Student: The target is a SiaC family regulatory phosphoprotein from Marinoscillum sp.: MTTFTTSAPVTPTSAPAEKLILRYVADADMIAAKGRSTGLEVLPAYSQLIEKASKHFEHSNKLNCYFHFSVINASTTKLLFNLFSMLTKETRKGNQVTIYWVVEQDDEDLIDVGLDFKNALNLDFRITIK

The starting design is a 79-residue minibinder: NEEETEESILARAARYMAGEGENVEEIVVDSSDDDNDEDVIAWILRQLAEDDEEDDEERRRRKRFLRRFLLWILFFFRR

Here is the predicted structure of the unmutated complex.
């Protein structure tokens, strides 16, 4: 079950498939992702994200990665593990990487996924419960 | 000047997700509800089947993650 808490009664139509938004802001040292990350088409999008993250360190020594998912599938979890593994290698080179894993209070599954990533990786991995 | 606080970073990220901000690159994703667990399960099993000559803590944490991830796929991931 996915729930939202807002100060305004903004409830997007409860469609079965919320879209995935992926954004990269080079001059803010930021990667941000939000929404429903399912389906096979996410593979090319995450490949682009991994490439941009890797090339980002040609011009900066810092990257903040923000993730606020409502749903993820097994393929996304594998792709995230690959991204986080690459970012761990970047920290060994001396680059600063911080992961912000934002989850809703009632989403026990995504809280657990965040904890599993945090425990498995040598990254500054911060879980924020909303 | 000062390093940006965690609260400020999270607030900026939320604004970028709401469509605000400058120089934001959007990576285009087509929507789909299809799920492809079988390839991921096979990948996990290959990783777990590899024998490690060395028993270091990082390798143990990685395998523990993979076992929990496998269980998660089998019992919890379908939505």
């Amino acid at each position: 079950m996915t729930t939202f808490t807002t100060s305004a009664p903004v409830t997007p139509t409860s469609a079965p498939a919320e879209k995935l938004i992926l954004r990269y802001v080079a001059d803010a040292d930021m990667i941000a992702a939000k929404g429903r990350s399912t389906g096979l088409e996410v593979l090319p999008a995450y490949s682009q994200l991994i490439e941009k993250a890797s090339k980002h360190f040609e011009h900066s020594n810092k990257l903040n990665c923000y993730f606020h998912f409502s749903v993820i599938n097994a393929s996304t979890t594998k792709l995230l593990f690959n991204l986080f593994s690459m970012l761990t290698k970047e920290t060994r080179k001396g680059n600063q990487v911080t992961i912000y894993w934002v989850v809703e209070q009632d989403d026990e599954d995504l809280i657990d996924v965040g904890l599993d990533f945090k425990n498995a990786l040598n990254l500054d991995f911060r879980i924020t419960i909303k | 000047n000062e390093e940006e606080t965690e609260e400020s970073i999270l607030a900026r990220a939320a604004r970028y997700m709401a469509g605000e901000g400058e120089n934001v690159e959007e990576i285009v994703v087509d929507s789909s509800d299809d799920d492809n667990d079988e390839d991921v399960i096979a990948w996990i099993l290959r990783q777990l089947a590899e024998d490690d000559e060395e028993d270091d803590e990082e390798r143990r944490r990685r395998k523990r993650f993979l076992r929990r991830f496998l269980l998660w796929i089998l019992f919890f991931f379908r939505r």

How does it sit?

Tutor: Every structure and binding effect here is computed, not measured. The binder's first helix lies on target M30, Y66 and Y100. Its strand pairs with target L22 and Y24, and an acidic loop follows, passing target R36 to L40. Its second helix meets target K78, and its third covers target A74, F81, V113 and F117. Each candidate mutates the best binder so far, called the reference.

Student: Are Y16H, R61Y, R68N and R79Y expected to increase affinity? The old residues touch target V25, A120, D116 and V71, respectively.

Tutor: No change is expected. Binder N68 loses the salt bridge to target D116, while binder Y79 gains a hydrogen bond there, perhaps compensating.

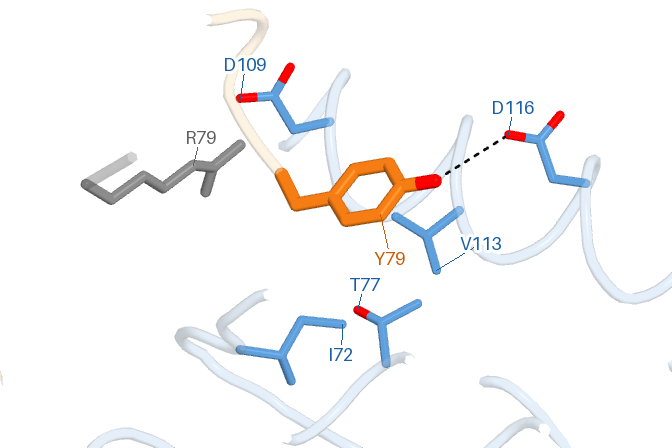
R79Y near target T77, V113 and D116, with the old side chain gray, the new one orange and target residues blue. Only one of the repeated predictions is pictured each time, with dashes for its possible hydrogen bonds; the description keeps to bonds found in a majority of the models.

Student: What do E6W, V40W, W72T and F76N do to the complex's strength? The first three sites contact target R126, K78 and V113, respectively; the last grazes target D109.

Tutor: They are predicted to weaken it greatly. No reliable pose emerges, so contacts cannot explain the loss.

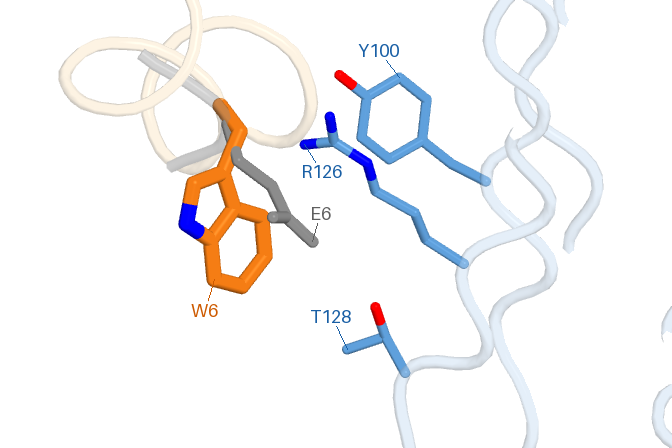
E6W with target Y100, R126 and T128.

Student: How's binding affected by I27M, D34E and F76I? Binder I27 sits against target L22, A45, Q48 and L49; binder D34 bonds to target G39's backbone, and binder F76 grazes target D109.

Tutor: Positively, in the prediction, making this the reference. Binder E34 adds a backbone hydrogen bond to target L40, and binder V29 adds one to target L20. The extra pairing may explain the gain, though no mutation is isolated.

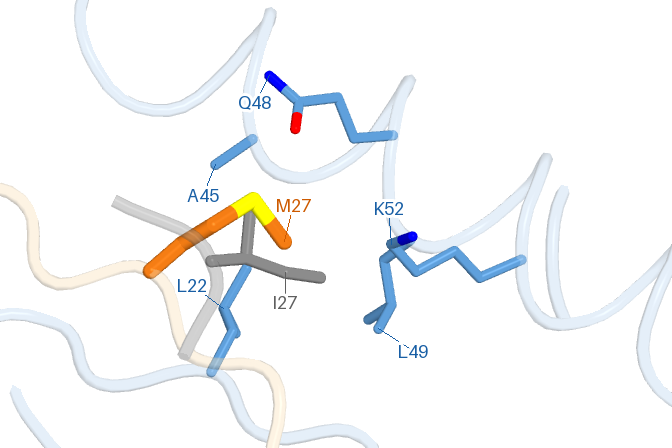
I27M among target L22, A45, Q48 and L49.

Student: Is the E25R, D30R candidate a better binder than the reference? Those acids form salt bridges with target K52 and K19.

Tutor: No, it's predicted to be poorer. Both bridges vanish, and binder R25 puts positive charge beside target K52. These lysines probably prefer acidic partners.

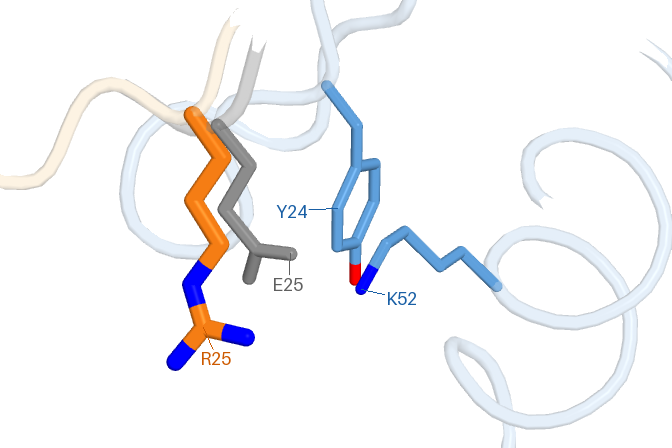
E25R beside target Y24 and K52.

Student: How do N23G, M27I, E34D and N36D affect the thermodynamic favourability of binding? Binder M27 pairs with target L22, and binder E34 with target G39 and L40; both asparagines make only glancing contact.

Tutor: It is computed to go down. With positions 27 and 34 reverted, the binder loses backbone bonds to target G39, L40 and L20. That again suggests pairing matters, although the asparagine replacements could contribute.

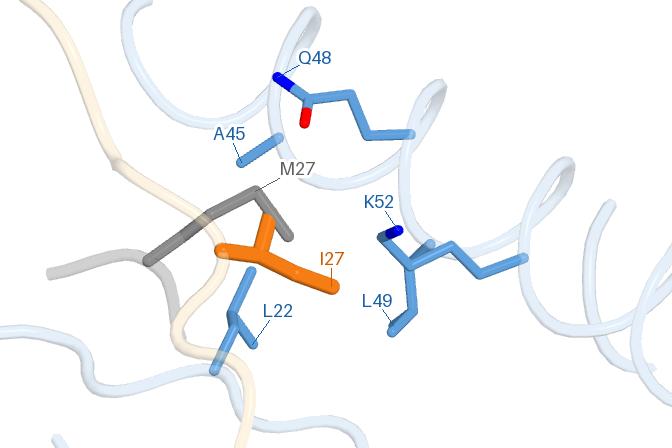
M27I among target L22, A45, Q48 and L49.

Student: Are V29T and R79K a help, a hindrance, or neither? Binder V29 pairs with target L20 and touches target E41 and V42; binder R79 has no lasting contact.

Tutor: A predicted hindrance. Binder T29 keeps only target E41, and binder K79 stays unengaged. Threonine is shaped like valine, but its hydroxyl may suit this packed site less well.

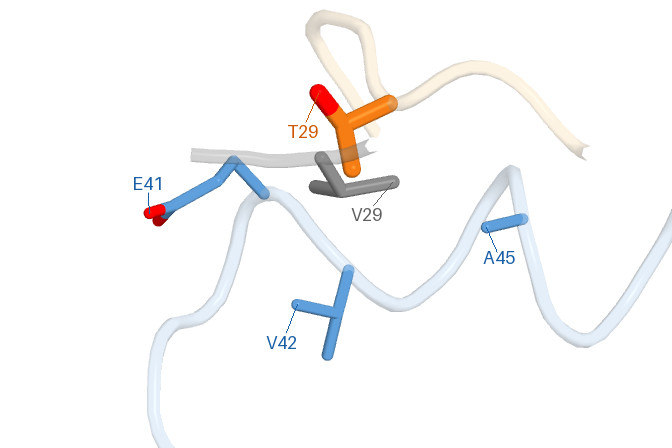
V29T near target E41, V42 and A45.

Student: Should E26P, D30P, F69L and I73L raise affinity? The acids bridge to target R23 and K19. Binder F69 touches target A74, T77 and K78, and binder I73 shares that alanine.

Tutor: No; a large decrease is expected. Both bridges go, as does the backbone bond to target Y24, and binder L69 keeps only target T77. Proline lacks an amide hydrogen and restricts the backbone, so it plausibly distorts the strand.

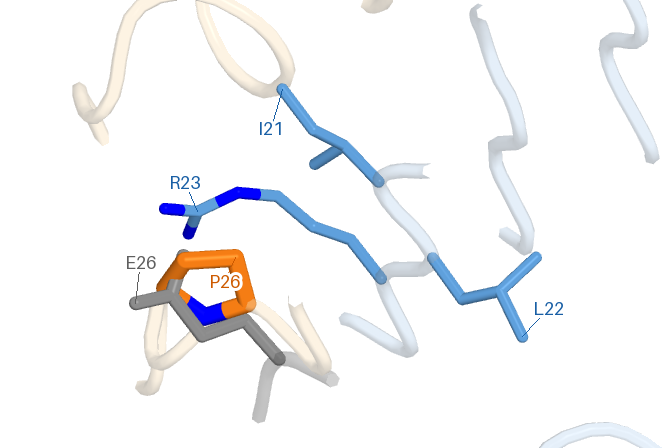
E26P beside target I21, L22 and R23.

Student: What do E6F, M27Y, D33N and R68Y do to the complex's strength? The first two sites rest on target Y100 and L22; the others bridge to target R36 and D116.

Tutor: They weaken it, as modelled. Binder F6 and Y27 keep similar packing, but both salt bridges disappear, which is the likelier cost.

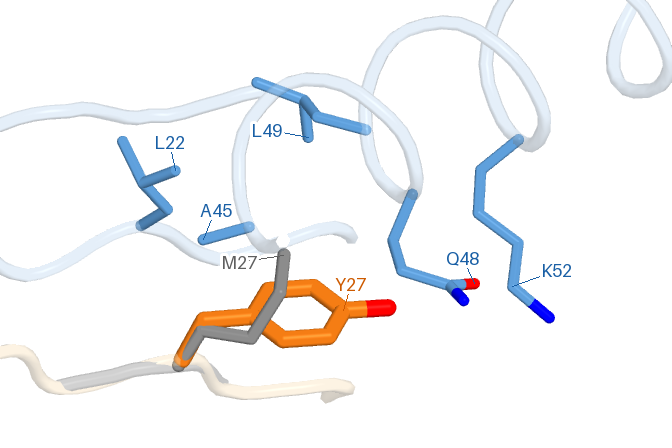
M27Y among target L22, A45 and Q48.

Student: How's binding affected by I9V, E26Q, S31D and E58Q? Binder I9 touches target N64 and Y100, the glutamates bridge to target R23 and R92, and the serine bonds to target R36's backbone.

Tutor: Negatively, by prediction. Binder V9 keeps its partners, but the neutral glutamines cannot form salt bridges, and the serine's bond and the pairing with target L20 are lost. Any of these could matter.

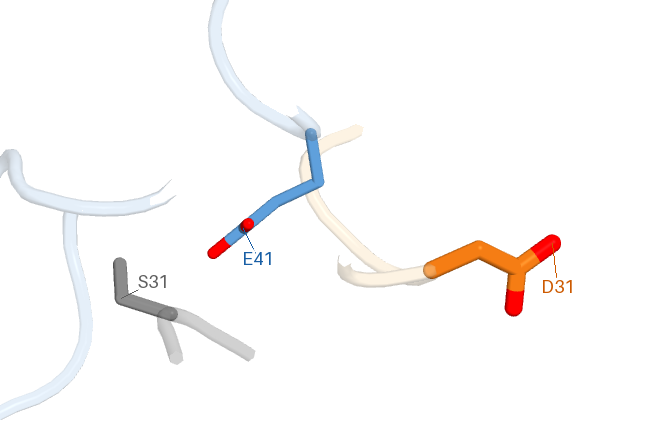
S31D near target E41.

Student: Does the E6Q, L10Y, V40S candidate bind better? Binder E6 and L10 rest on target Y100, and binder V40 on target A74 and S75.

Tutor: No, it's predicted to bind worse. Binder Q6 keeps its contacts, while binder Y10 leaves target Y100 for V102 and K130. Binder S40 hardly reaches its partners, so lost nonpolar packing is one possible cause.

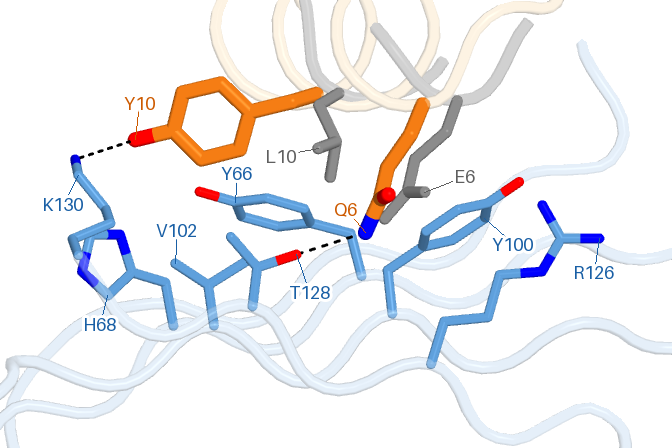
L10Y and E6Q with target Y66, Y100, V102, T128 and K130.

Student: How does favourability respond to W43K, R64Q and I73Y? Binder W43 lies against target K78 and binder I73 against target A74; the arginine has no stable partner.

Tutor: Computed favourability falls sharply, with no trustworthy pose to interpret. Lysine beside lysine might repel, and tyrosine might crowd the alanine, but that is conjecture.

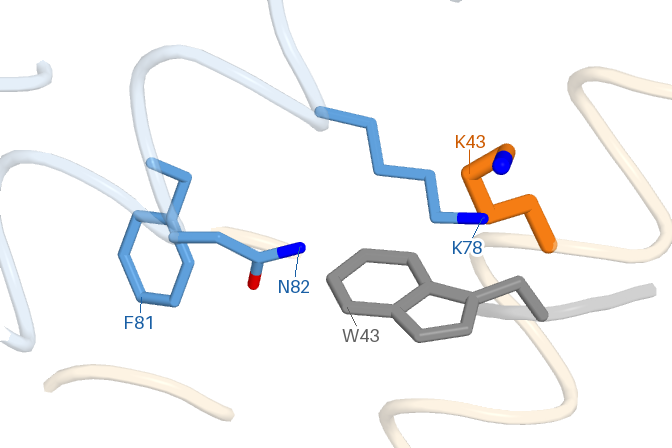
W43K overlaid near target K78, F81 and N82.

Student: What's your verdict on F65Q and R78K? Binder F65 nestles among target F81, D116, F117 and A120; binder R78 makes no consistent contact.

Tutor: A major hindrance, as predicted. Binder Q65 retains only target F81 and A120, and binder F69 shifts partners. Since binder K78 stays unengaged, the likely cause is replacing a ring with a polar amide in a hydrophobic patch.

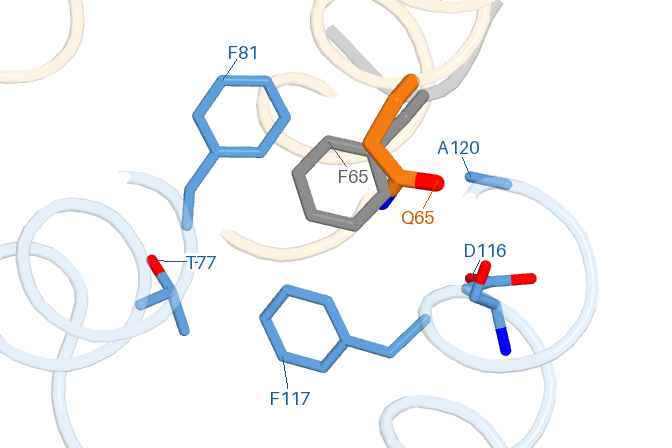
F65Q among target F81, D116, F117 and A120.

Student: Are A13G and M17A expected to increase affinity? Binder A13 touches target M30 and Y66; binder M17 spans target I21, R23 and A32 to K34.

Tutor: Yes, an increase is expected, and this becomes the reference. Binder G13 makes little contact, binder A17 meets target K34 and Y66, and binder G19 gains a backbone bond to target R23. Smaller residues may let the helix settle differently.

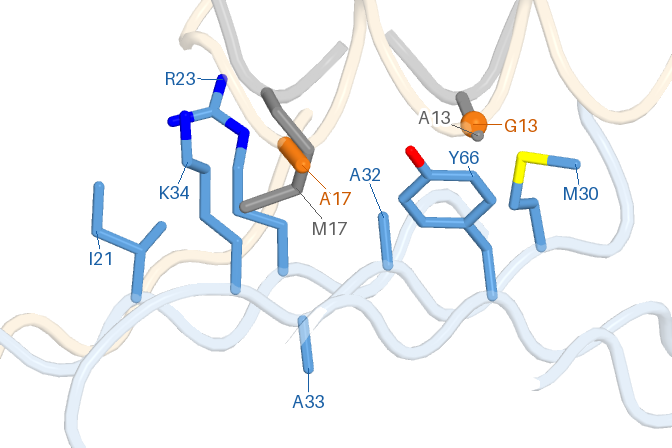
M17A and A13G with target R23, M30, K34 and Y66.

Student: What do E20K, E26K, D33E and I76Q do to the complex's strength? Binder E26 and D33 bridge to target R23 and R36; the other two brush target R23 and D109.

Tutor: They weaken the modelled complex. Binder K20 and E33 gain backbone bonds, but both bridges and the pairing with target Y24 go. Lysines probably suit the surroundings of target R23 poorly.

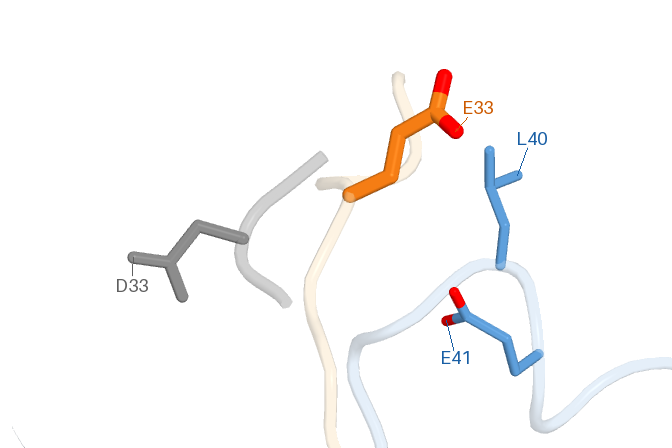
D33E near target L40 and E41.

Student: How's binding affected by M27L and W72R? The methionine touches target L22, A45, Q48 and L49, and the tryptophan target V113 and D116.

Tutor: It isn't, really, in the prediction, so the reference stays. Leucine preserves the backbone pairing and similar packing. Arginine still touches target V113 and bridges to target D116, perhaps offsetting the lost ring.

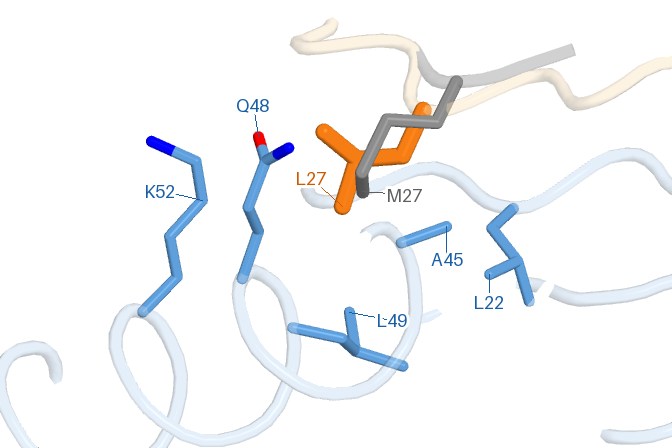
M27L among target L22, Q48, L49 and K52.

Student: Is the D35N, E38D, R62I, W72F candidate a better binder? Binder D35 hydrogen-bonds to target N73, A74 and S75, while binder E38 lacks a partner. The arginine touches target F81, and the tryptophan target V113 and D116.

Tutor: Yes, it's predicted to be better and becomes the reference. Binder F72 fits against target D109, D112 and V113, while binder I62 and W43 both touch target F81. Improved packing may outweigh the hydrogen bonds lost at binder position 35, though the credit cannot be divided.

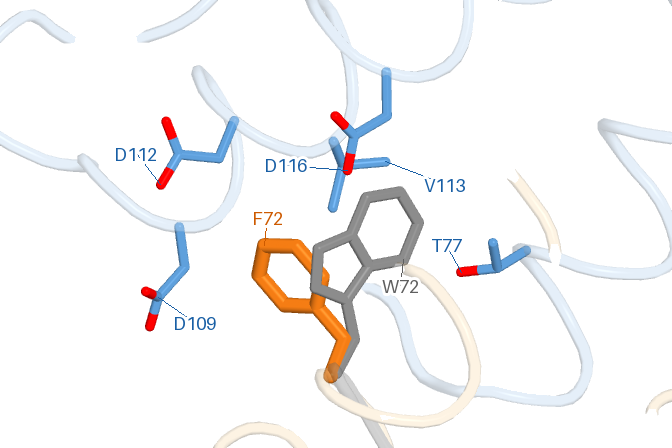
W72F with target D109, D112, V113 and D116.

Student: How is favourability affected by E6D, I9L, E34K and D37S? Binder E6 and I9 rest on target Y100. Binder E34 bonds to target G39, near target E41, and binder D37 skims target A74.

Tutor: It drops steeply in the prediction. Binder D6 and L9 keep their partners, but binder K34 loses its backbone bond and binder F72 leaves target D109. Lysine might seem attractive near a glutamate, yet loop geometry may matter more.

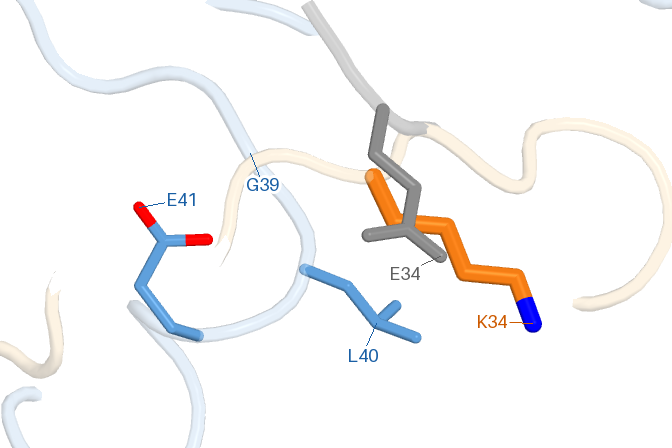
E34K beside target G39, L40 and E41.

Student: Which design is best overall?

Tutor: The one carrying A13G, M17A, I27M, D34E, D35N, E38D, R62I, W72F and F76I: NEEETEESILARGARYAAGEGENVEEMVVDSSDENNDDDVIAWILRQLAEDDEEDDEERRRIKRFLRRFLLFILFIFRR

It is predicted to bind far better than the start, with a confidently modelled interface.

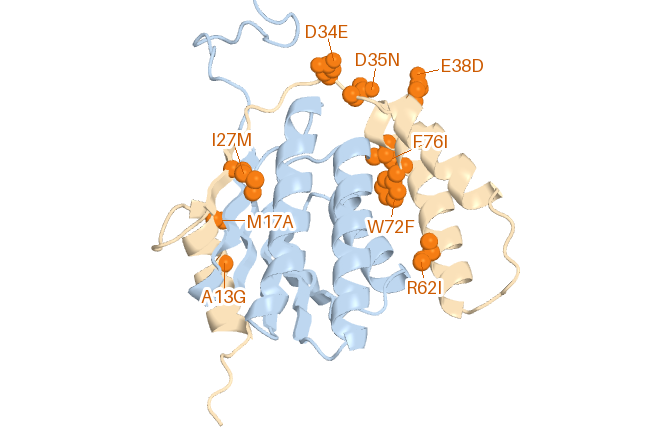
The final complex, with the target pale blue, the binder pale orange and side chains differing from the start as orange spheres.

Student: What does this target want from a binder?

Tutor: The predictions favor a strand whose positions 25, 27 and 29 pair with target Y24, L22 and L20, with nonpolar side chains at binder 27 and 29. They favor acids at binder 25, 26, 30 and 33, facing target K52, R23, K19 and R36, and binder E34 holding the loop against target G39.

On the target's helices, they favor hydrophobic packing from binder V40, W43, I62, F69, F72 and especially F65. In the binder's first helix, small residues at 13 and 17 do well together, while binder I9 and L10 cover target Y100.

Candidates with proline in the strand, reversed or neutralized salt bridges, or polar residues at binder 29, 40, 43 or 65 generally fare worse in the predictions. Because the mutations come in groups, each single-position preference remains an inference.